# A helix beside a tryptophan: binding a bacterial DUF3303 protein

Let's begin with a tryptophan. Its broad indole ring sits in a helix of our target, a bacterial DUF3303 domain-containing protein, near a tyrosine and a run of glutamates. Facing it is a minibinder of 91 residues.

Here is the target: MQFMLTWTLHPETFEEALQYFSQLTPEDDREQLGESVTLVGRWNDLVSRTGVAILESDDVSAVNDFCLKWTNVCDMKITPVMNDEKVRALGKSRS

And here is our starting binder: SNPENAKKLLKEAKKIVIKRLKSKNLDPSQEIVLKAFLRKSKEWIKGIEEGTLTEEDYKEIYKLIIRIYKLIPKVPAHQARKAEKELAAAQ

Every structure and binding effect we discuss is inferred by computation, and none is observed at the bench.

The binder lays its second helix across the site. Its Pro28 and Ile32 rest against the target's Trp70 and Tyr20, while farther along its Arg39 forms a salt bridge with the target's Glu16. A script chooses swaps in the binder, and each variant is built from, and compared with, the best design so far, the incumbent.

## The aromatic patch and its rim

The first variant carries P28I, I32N and L71N, and against the incumbent it loses heavily on predicted affinity. No reliable bound arrangement emerges. The binder's Ile32 normally covers the target's Glu16, Ala17, Tyr20, Trp70 and Val73, and a polar amide probably suits that largely greasy surface poorly. Pro28 goes too, however, so we cannot divide the blame.

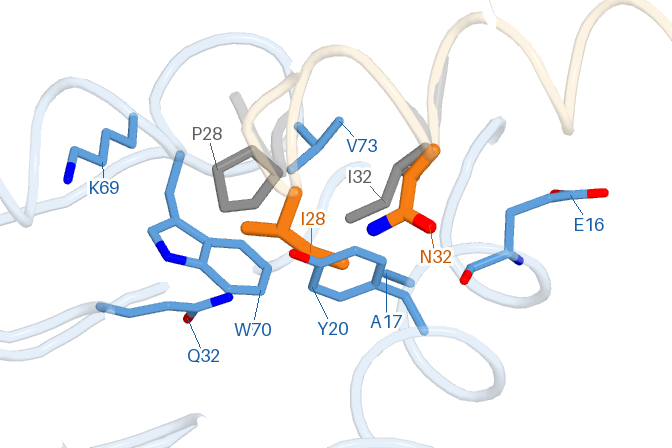
I32N and P28I overlaid on the earlier pose near Tyr20 and Trp70, with old side chains gray, new ones orange and target residues blue. The close-ups each come from a single predicted structure, whose polar contacts are dashed; some don't hold up in repeat predictions, and the text doesn't count them.

Next come D27Y, P28D, I32H and K35Y, which seem to hurt predicted binding badly. Again the binder's placement is uncertain. A carboxylate replaces the proline lying against the target's aromatic rings, and an imidazole replaces the isoleucine. Burying such polar groups is plausibly costly.

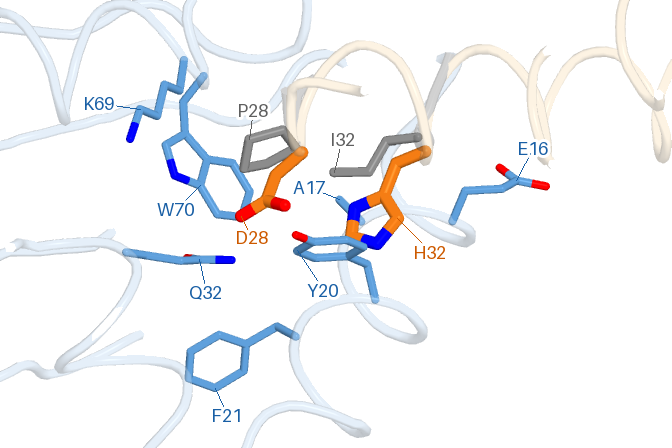
I32H and P28D overlaid on the earlier pose, beside the target's Ala17, Tyr20 and Trp70.

If D27E, S29A and E31L were made, binding would probably be improved. The binder's Ser29 hydrogen-bonds to the backbone of the target's Lys69; alanine gives up that bonding but still touches Trp70 and Val73. At 31, leucine takes over glutamate's contact with the target's Tyr20, perhaps a better match for a ring, and at 27 the longer acid only grazes Lys69. No swap is isolated, and all three go into the new incumbent.

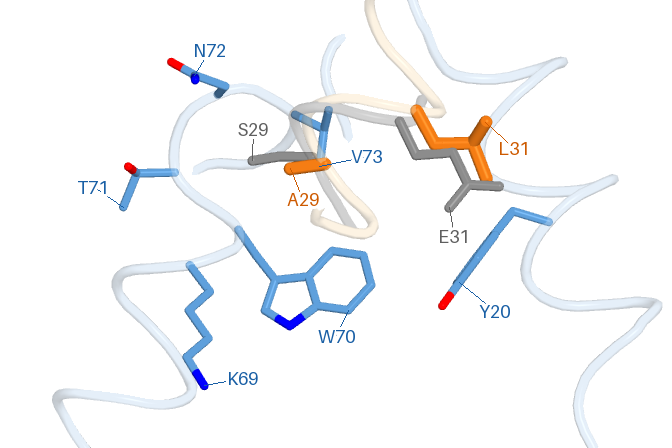
S29A and E31L with the target's Tyr20, Lys69, Trp70 and Val73.

With L31F, I32H, V33A and R39K, the modelled association deteriorates sharply. We get no dependable complex to inspect. Histidine again displaces the binder's Ile32, and Arg39 is replaced as well. Lysine keeps the charge, but may not manage both the salt bridge to the target's Glu16 and the hydrogen bond to its Glu12 backbone.

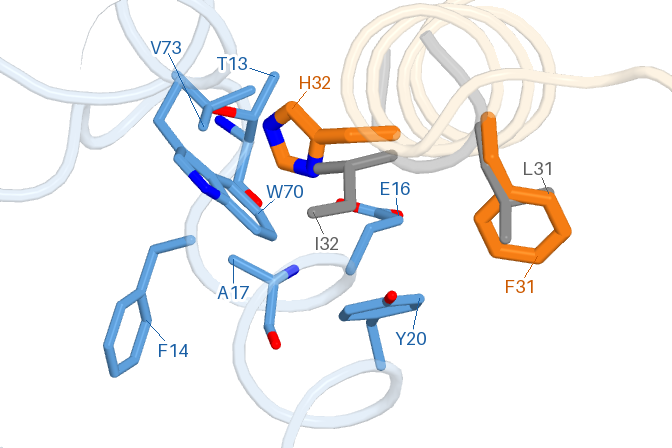
I32H and L31F overlaid on the earlier pose, near the target's Glu16, Ala17 and Tyr20.

## Around the target's Glu12 and Asn72

Introduce K40L, L64F and Q79Y, and what you get is an improvement in predicted binding. None of the old side chains holds a steady contact. Now Phe64, on the binder's third helix, lies against the target's Glu12, Leu40 brushes it, and Tyr79 stays clear. The binder's unchanged Arg67 also gains a salt bridge to Glu12 and a hydrogen bond to the target's Asn72 backbone. Engaging that third helix may explain the gain, and this trio is carried forward.

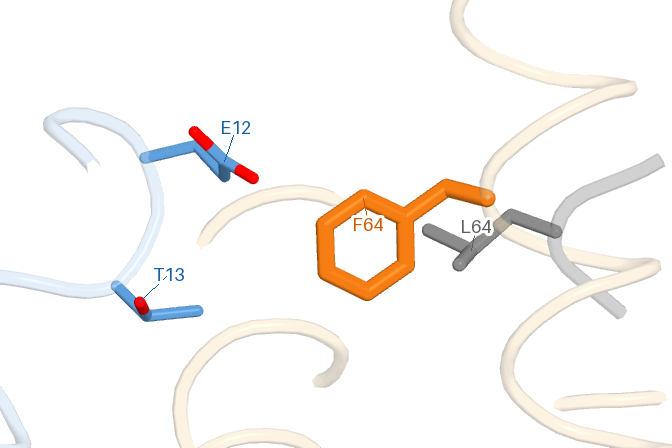
L64F beside the target's Glu12 and Thr13.

If A29S, L40K and F64L go ahead, the incumbent is expected to remain the better binder. All three restore starting residues. Ser29 recovers a hydrogen bond to the target's Lys69 backbone and Lys40 touches its Glu12, but Leu64 falls out of contact and the binder's Arg67 loses both its links. That fits the idea that phenylalanine helps seat the third helix.

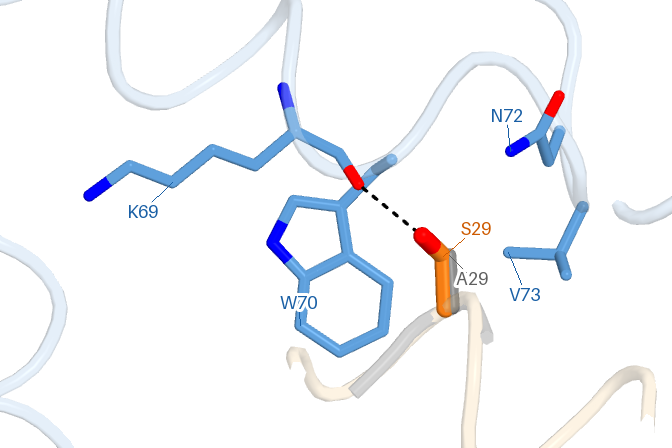
A29S near the target's Lys69, Trp70 and Val73.

Against the incumbent, the variant with Q30E, A36S, K59I and R67K wins on predicted affinity. The binder's Ser36 keeps alanine's contacts with the target's Thr13 and Glu16 and adds a hydrogen bond to Glu16. Lys67 gives up arginine's salt bridge, but keeps the bond to the target's Asn72 backbone and nestles against that residue. Positions 30 and 59 have no lasting contact before or after. Elsewhere, the binder's Val33 settles against Asn72 and Leu40 against Glu12, while Leu31 leaves Tyr20. We carry all four swaps forward.

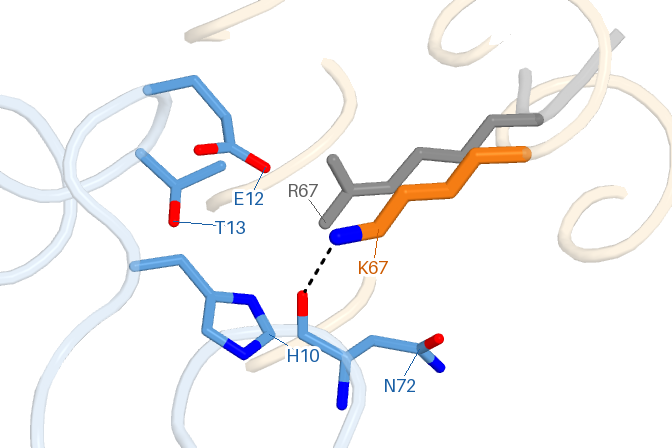
R67K with the target's Glu12, Thr13 and Asn72.

## Along the binder's second helix

The combination A29S, S41G and L71I seems to do essentially nothing to predicted binding, so the incumbent stays. Serine keeps the contact with the target's Trp70 and bonds to its Lys69 backbone, while the binder's position 41 stays off the target and 71 still only skims Asn72. An extra hydrogen bond need not pay, perhaps because the hydroxyl must shed water to form it. This also suggests that the earlier triple reversal suffers mainly at 40 or 64.

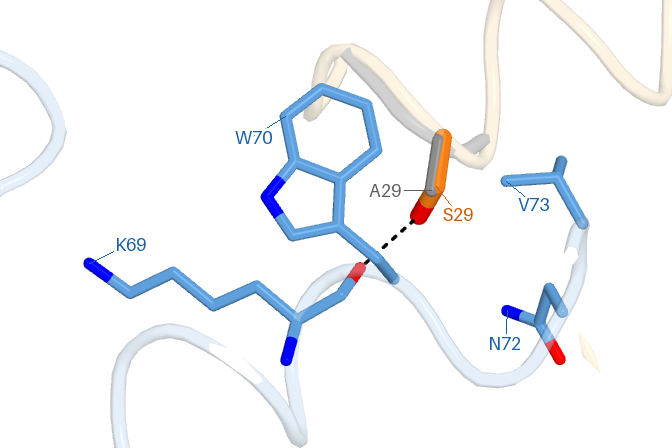
A29S shown with the target's Lys69, Trp70 and Asn72.

If I32M, V33T and K35A were made, binding would probably be severely compromised. The binder finds no convincing position. Methionine is hydrophobic, but more flexible than isoleucine and unbranched, so shape may matter here too. Yet threonine also puts a hydroxyl where valine meets the target's Asn72, and alanine removes the lysine lying along its Glu16.

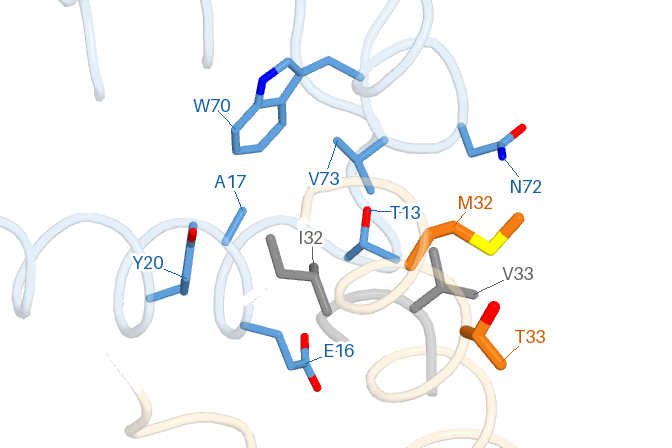
I32M and V33T overlaid on the earlier pose, near the target's Tyr20, Asn72 and Val73.

With A29Y, S36H and L40Q, the predicted association weakens greatly. Here we do have a complex to read. Tyr29 touches the target's Lys69 instead of Trp70. His36 reaches the target's Glu12 backbone but loses serine's hydrogen bond to Glu16, and Gln40 lets go of Glu12. The binder's Phe64 and Val33 lose their contacts too, as though larger side chains at 29 and 36 were shifting the helices.

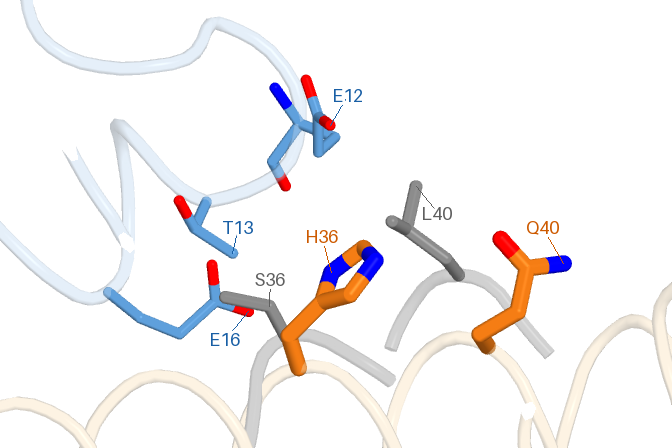
S36H and L40Q beside the target's Glu12, Thr13 and Glu16.

Introduce P28L, V33T, F64N and K67S, and you get a steep decline in predicted binding. No bound pose is trustworthy. The proline against the target's Tyr20 and Trp70 is gone, and shorter polar residues replace the third helix's contacts with Glu12 and Asn72. Both parts of the interface are probably disturbed.

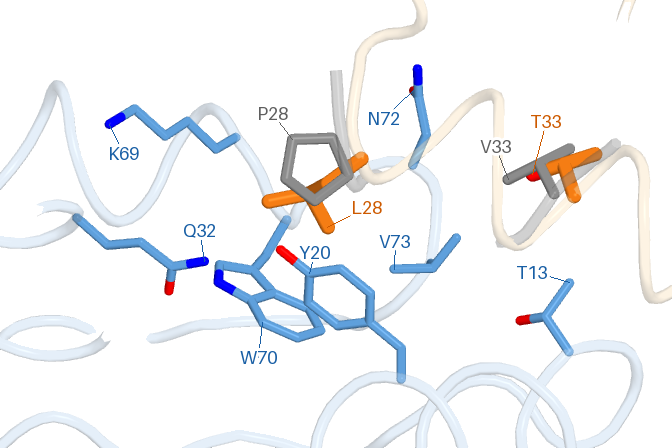
P28L and V33T overlaid on the earlier pose, with the target's Tyr20, Trp70 and Asn72.

If P28N, S36R and L40H go ahead, the incumbent should be by far the better binder, according to the prediction. The docking is again unresolved. You might expect arginine to suit the target's glutamates, but position 36 lies close against Thr13 and Glu16 and may lack room. Losing proline's aromatic contacts, or leucine's contact with Glu12, could also contribute.

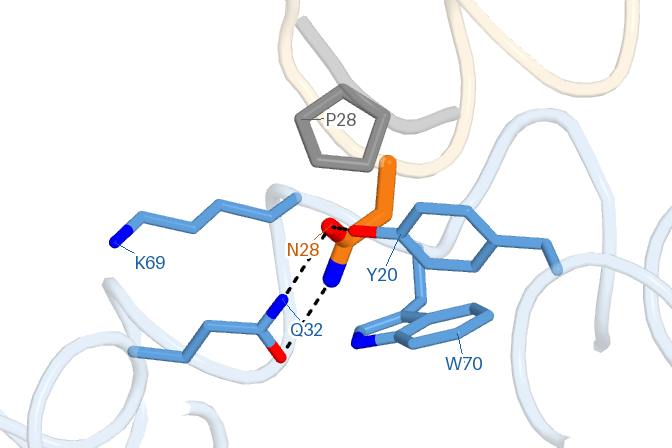
P28N overlaid on the earlier pose, by the target's Tyr20, Lys69 and Trp70.

## Where the two helices meet the target

Against the incumbent, the A29S, S36L and K67F variant loses by a wide margin on predicted affinity. It yields no credible complex. We have seen Ser29 tolerated, so suspicion falls on the others: leucine adds bulk at 36 and cannot hydrogen-bond to the target's Glu16, while phenylalanine cannot replace lysine's bond to the Asn72 backbone.

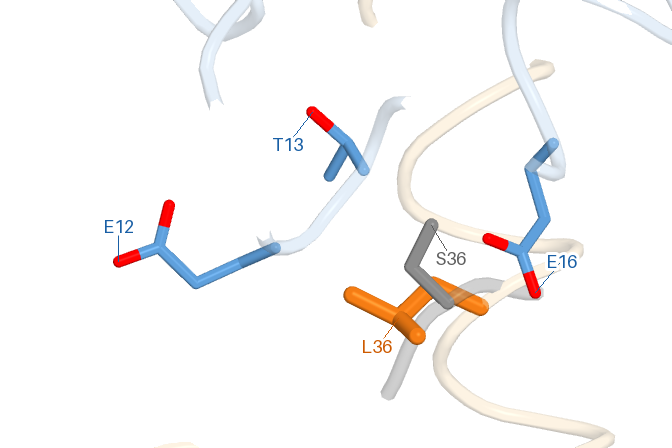
S36L overlaid on the earlier pose, against the target's Thr13 and Glu16.

Together, A29G, E60A, F64Y and K67E seem to hurt modelled binding. Gly29 trades contact with the target's Trp70 for a backbone hydrogen bond to Lys69. On the third helix, positions 60, 64 and 67 all lose touch with the target. Glu67 may be repelled by the target's Glu12, so we cannot say whether tyrosine's added hydroxyl is itself a problem.

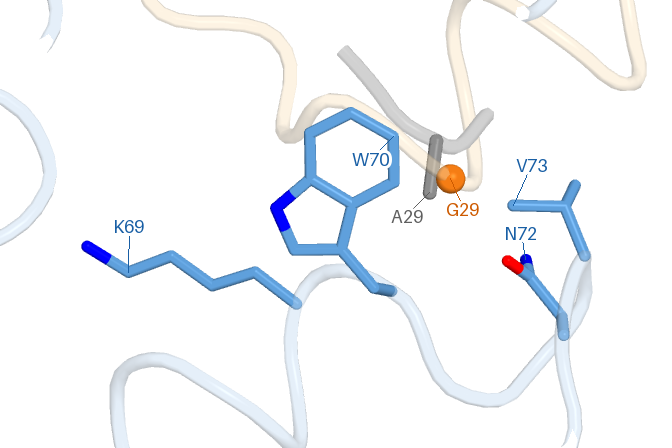
A29G near the target's Lys69, Trp70 and Val73.

If P28F, R39D, F64W and K67V were made, binding would probably be badly compromised. The model cannot place the binder with confidence. The incumbent's Arg39 pairs with the target's Glu15 and Glu16, so aspartate likely turns attraction into repulsion. Larger rings at 28 and 64, and a valine unable to reach the target's Asn72 backbone, may add to the cost.

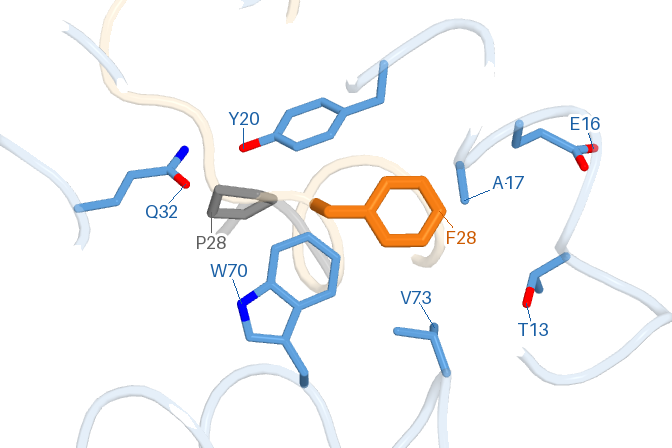
P28F overlaid on the earlier pose, beside the target's Tyr20 and Trp70.

With S36A, K67R and Y79F, the predicted association seems to hold, and the incumbent stays. Ala36 still touches the target's Thr13 and Glu16 without the hydrogen bond, Arg67 regains its salt bridge to Glu12, and position 79 remains out of contact. Notice that this undoes both interface swaps from the set containing A36S and R67K. The contacts therefore leave that earlier gain unexplained.

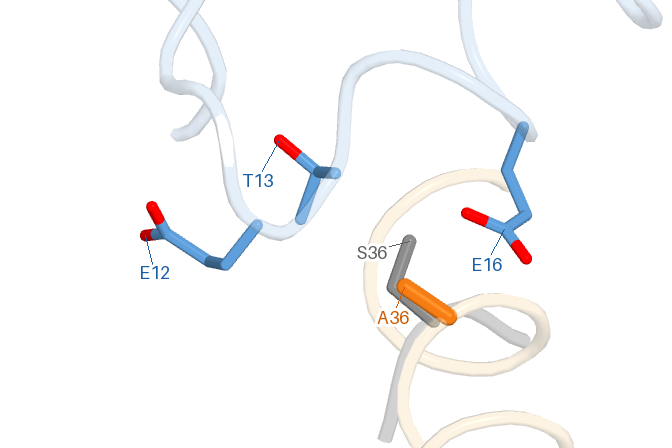
S36A with the target's Glu12, Thr13 and Glu16.

## What the target asks for

Our best design carries D27E, S29A, Q30E, E31L, A36S, K40L, K59I, L64F, R67K and Q79Y. It is predicted to bind far better than the start, with a confidently modelled interface.

Here is its sequence: SNPENAKKLLKEAKKIVIKRLKSKNLEPAELIVLKSFLRLSKEWIKGIEEGTLTEEDYIEIYKFIIKIYKLIPKVPAHYARKAEKELAAAQ

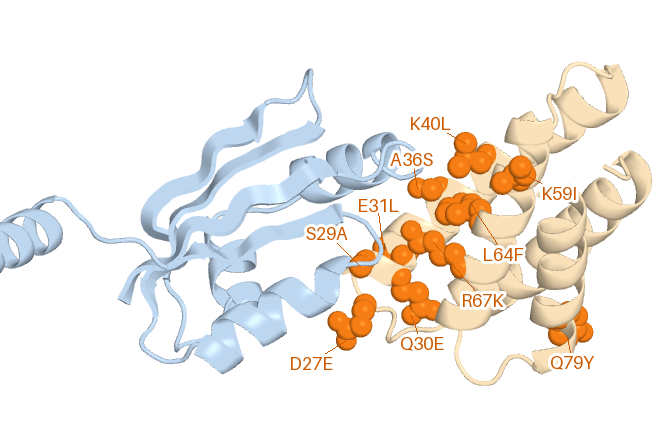
The final complex, with the target pale blue, the binder pale orange and side chains that differ from the start as orange spheres.

Swaps always arrive in groups, so the lessons for single positions are inferences. The predictions favor keeping the binder's Pro28 against the target's Tyr20 and Trp70, and Ile32 against its Ala17, Tyr20 and Val73. Every variant replacing either loses a reliable pose, even with hydrophobic substitutes. They favor small residues, alanine or serine, at binder position 29 beside Trp70 and at 36 beside Thr13 and Glu16.

Toward the target's acidic stretch, they favor Lys35 along Glu16, Arg39 pairing with Glu15 and Glu16, and Leu40 and Phe64 against Glu12. At the target's Asn72, they favor Val33 alongside and a long, positive side chain at 67, lysine or arginine, bonding to the backbone. What they advise against is polar groups on the aromatic patch, bulk at 29 or 36, and negative charge at 39 or 67.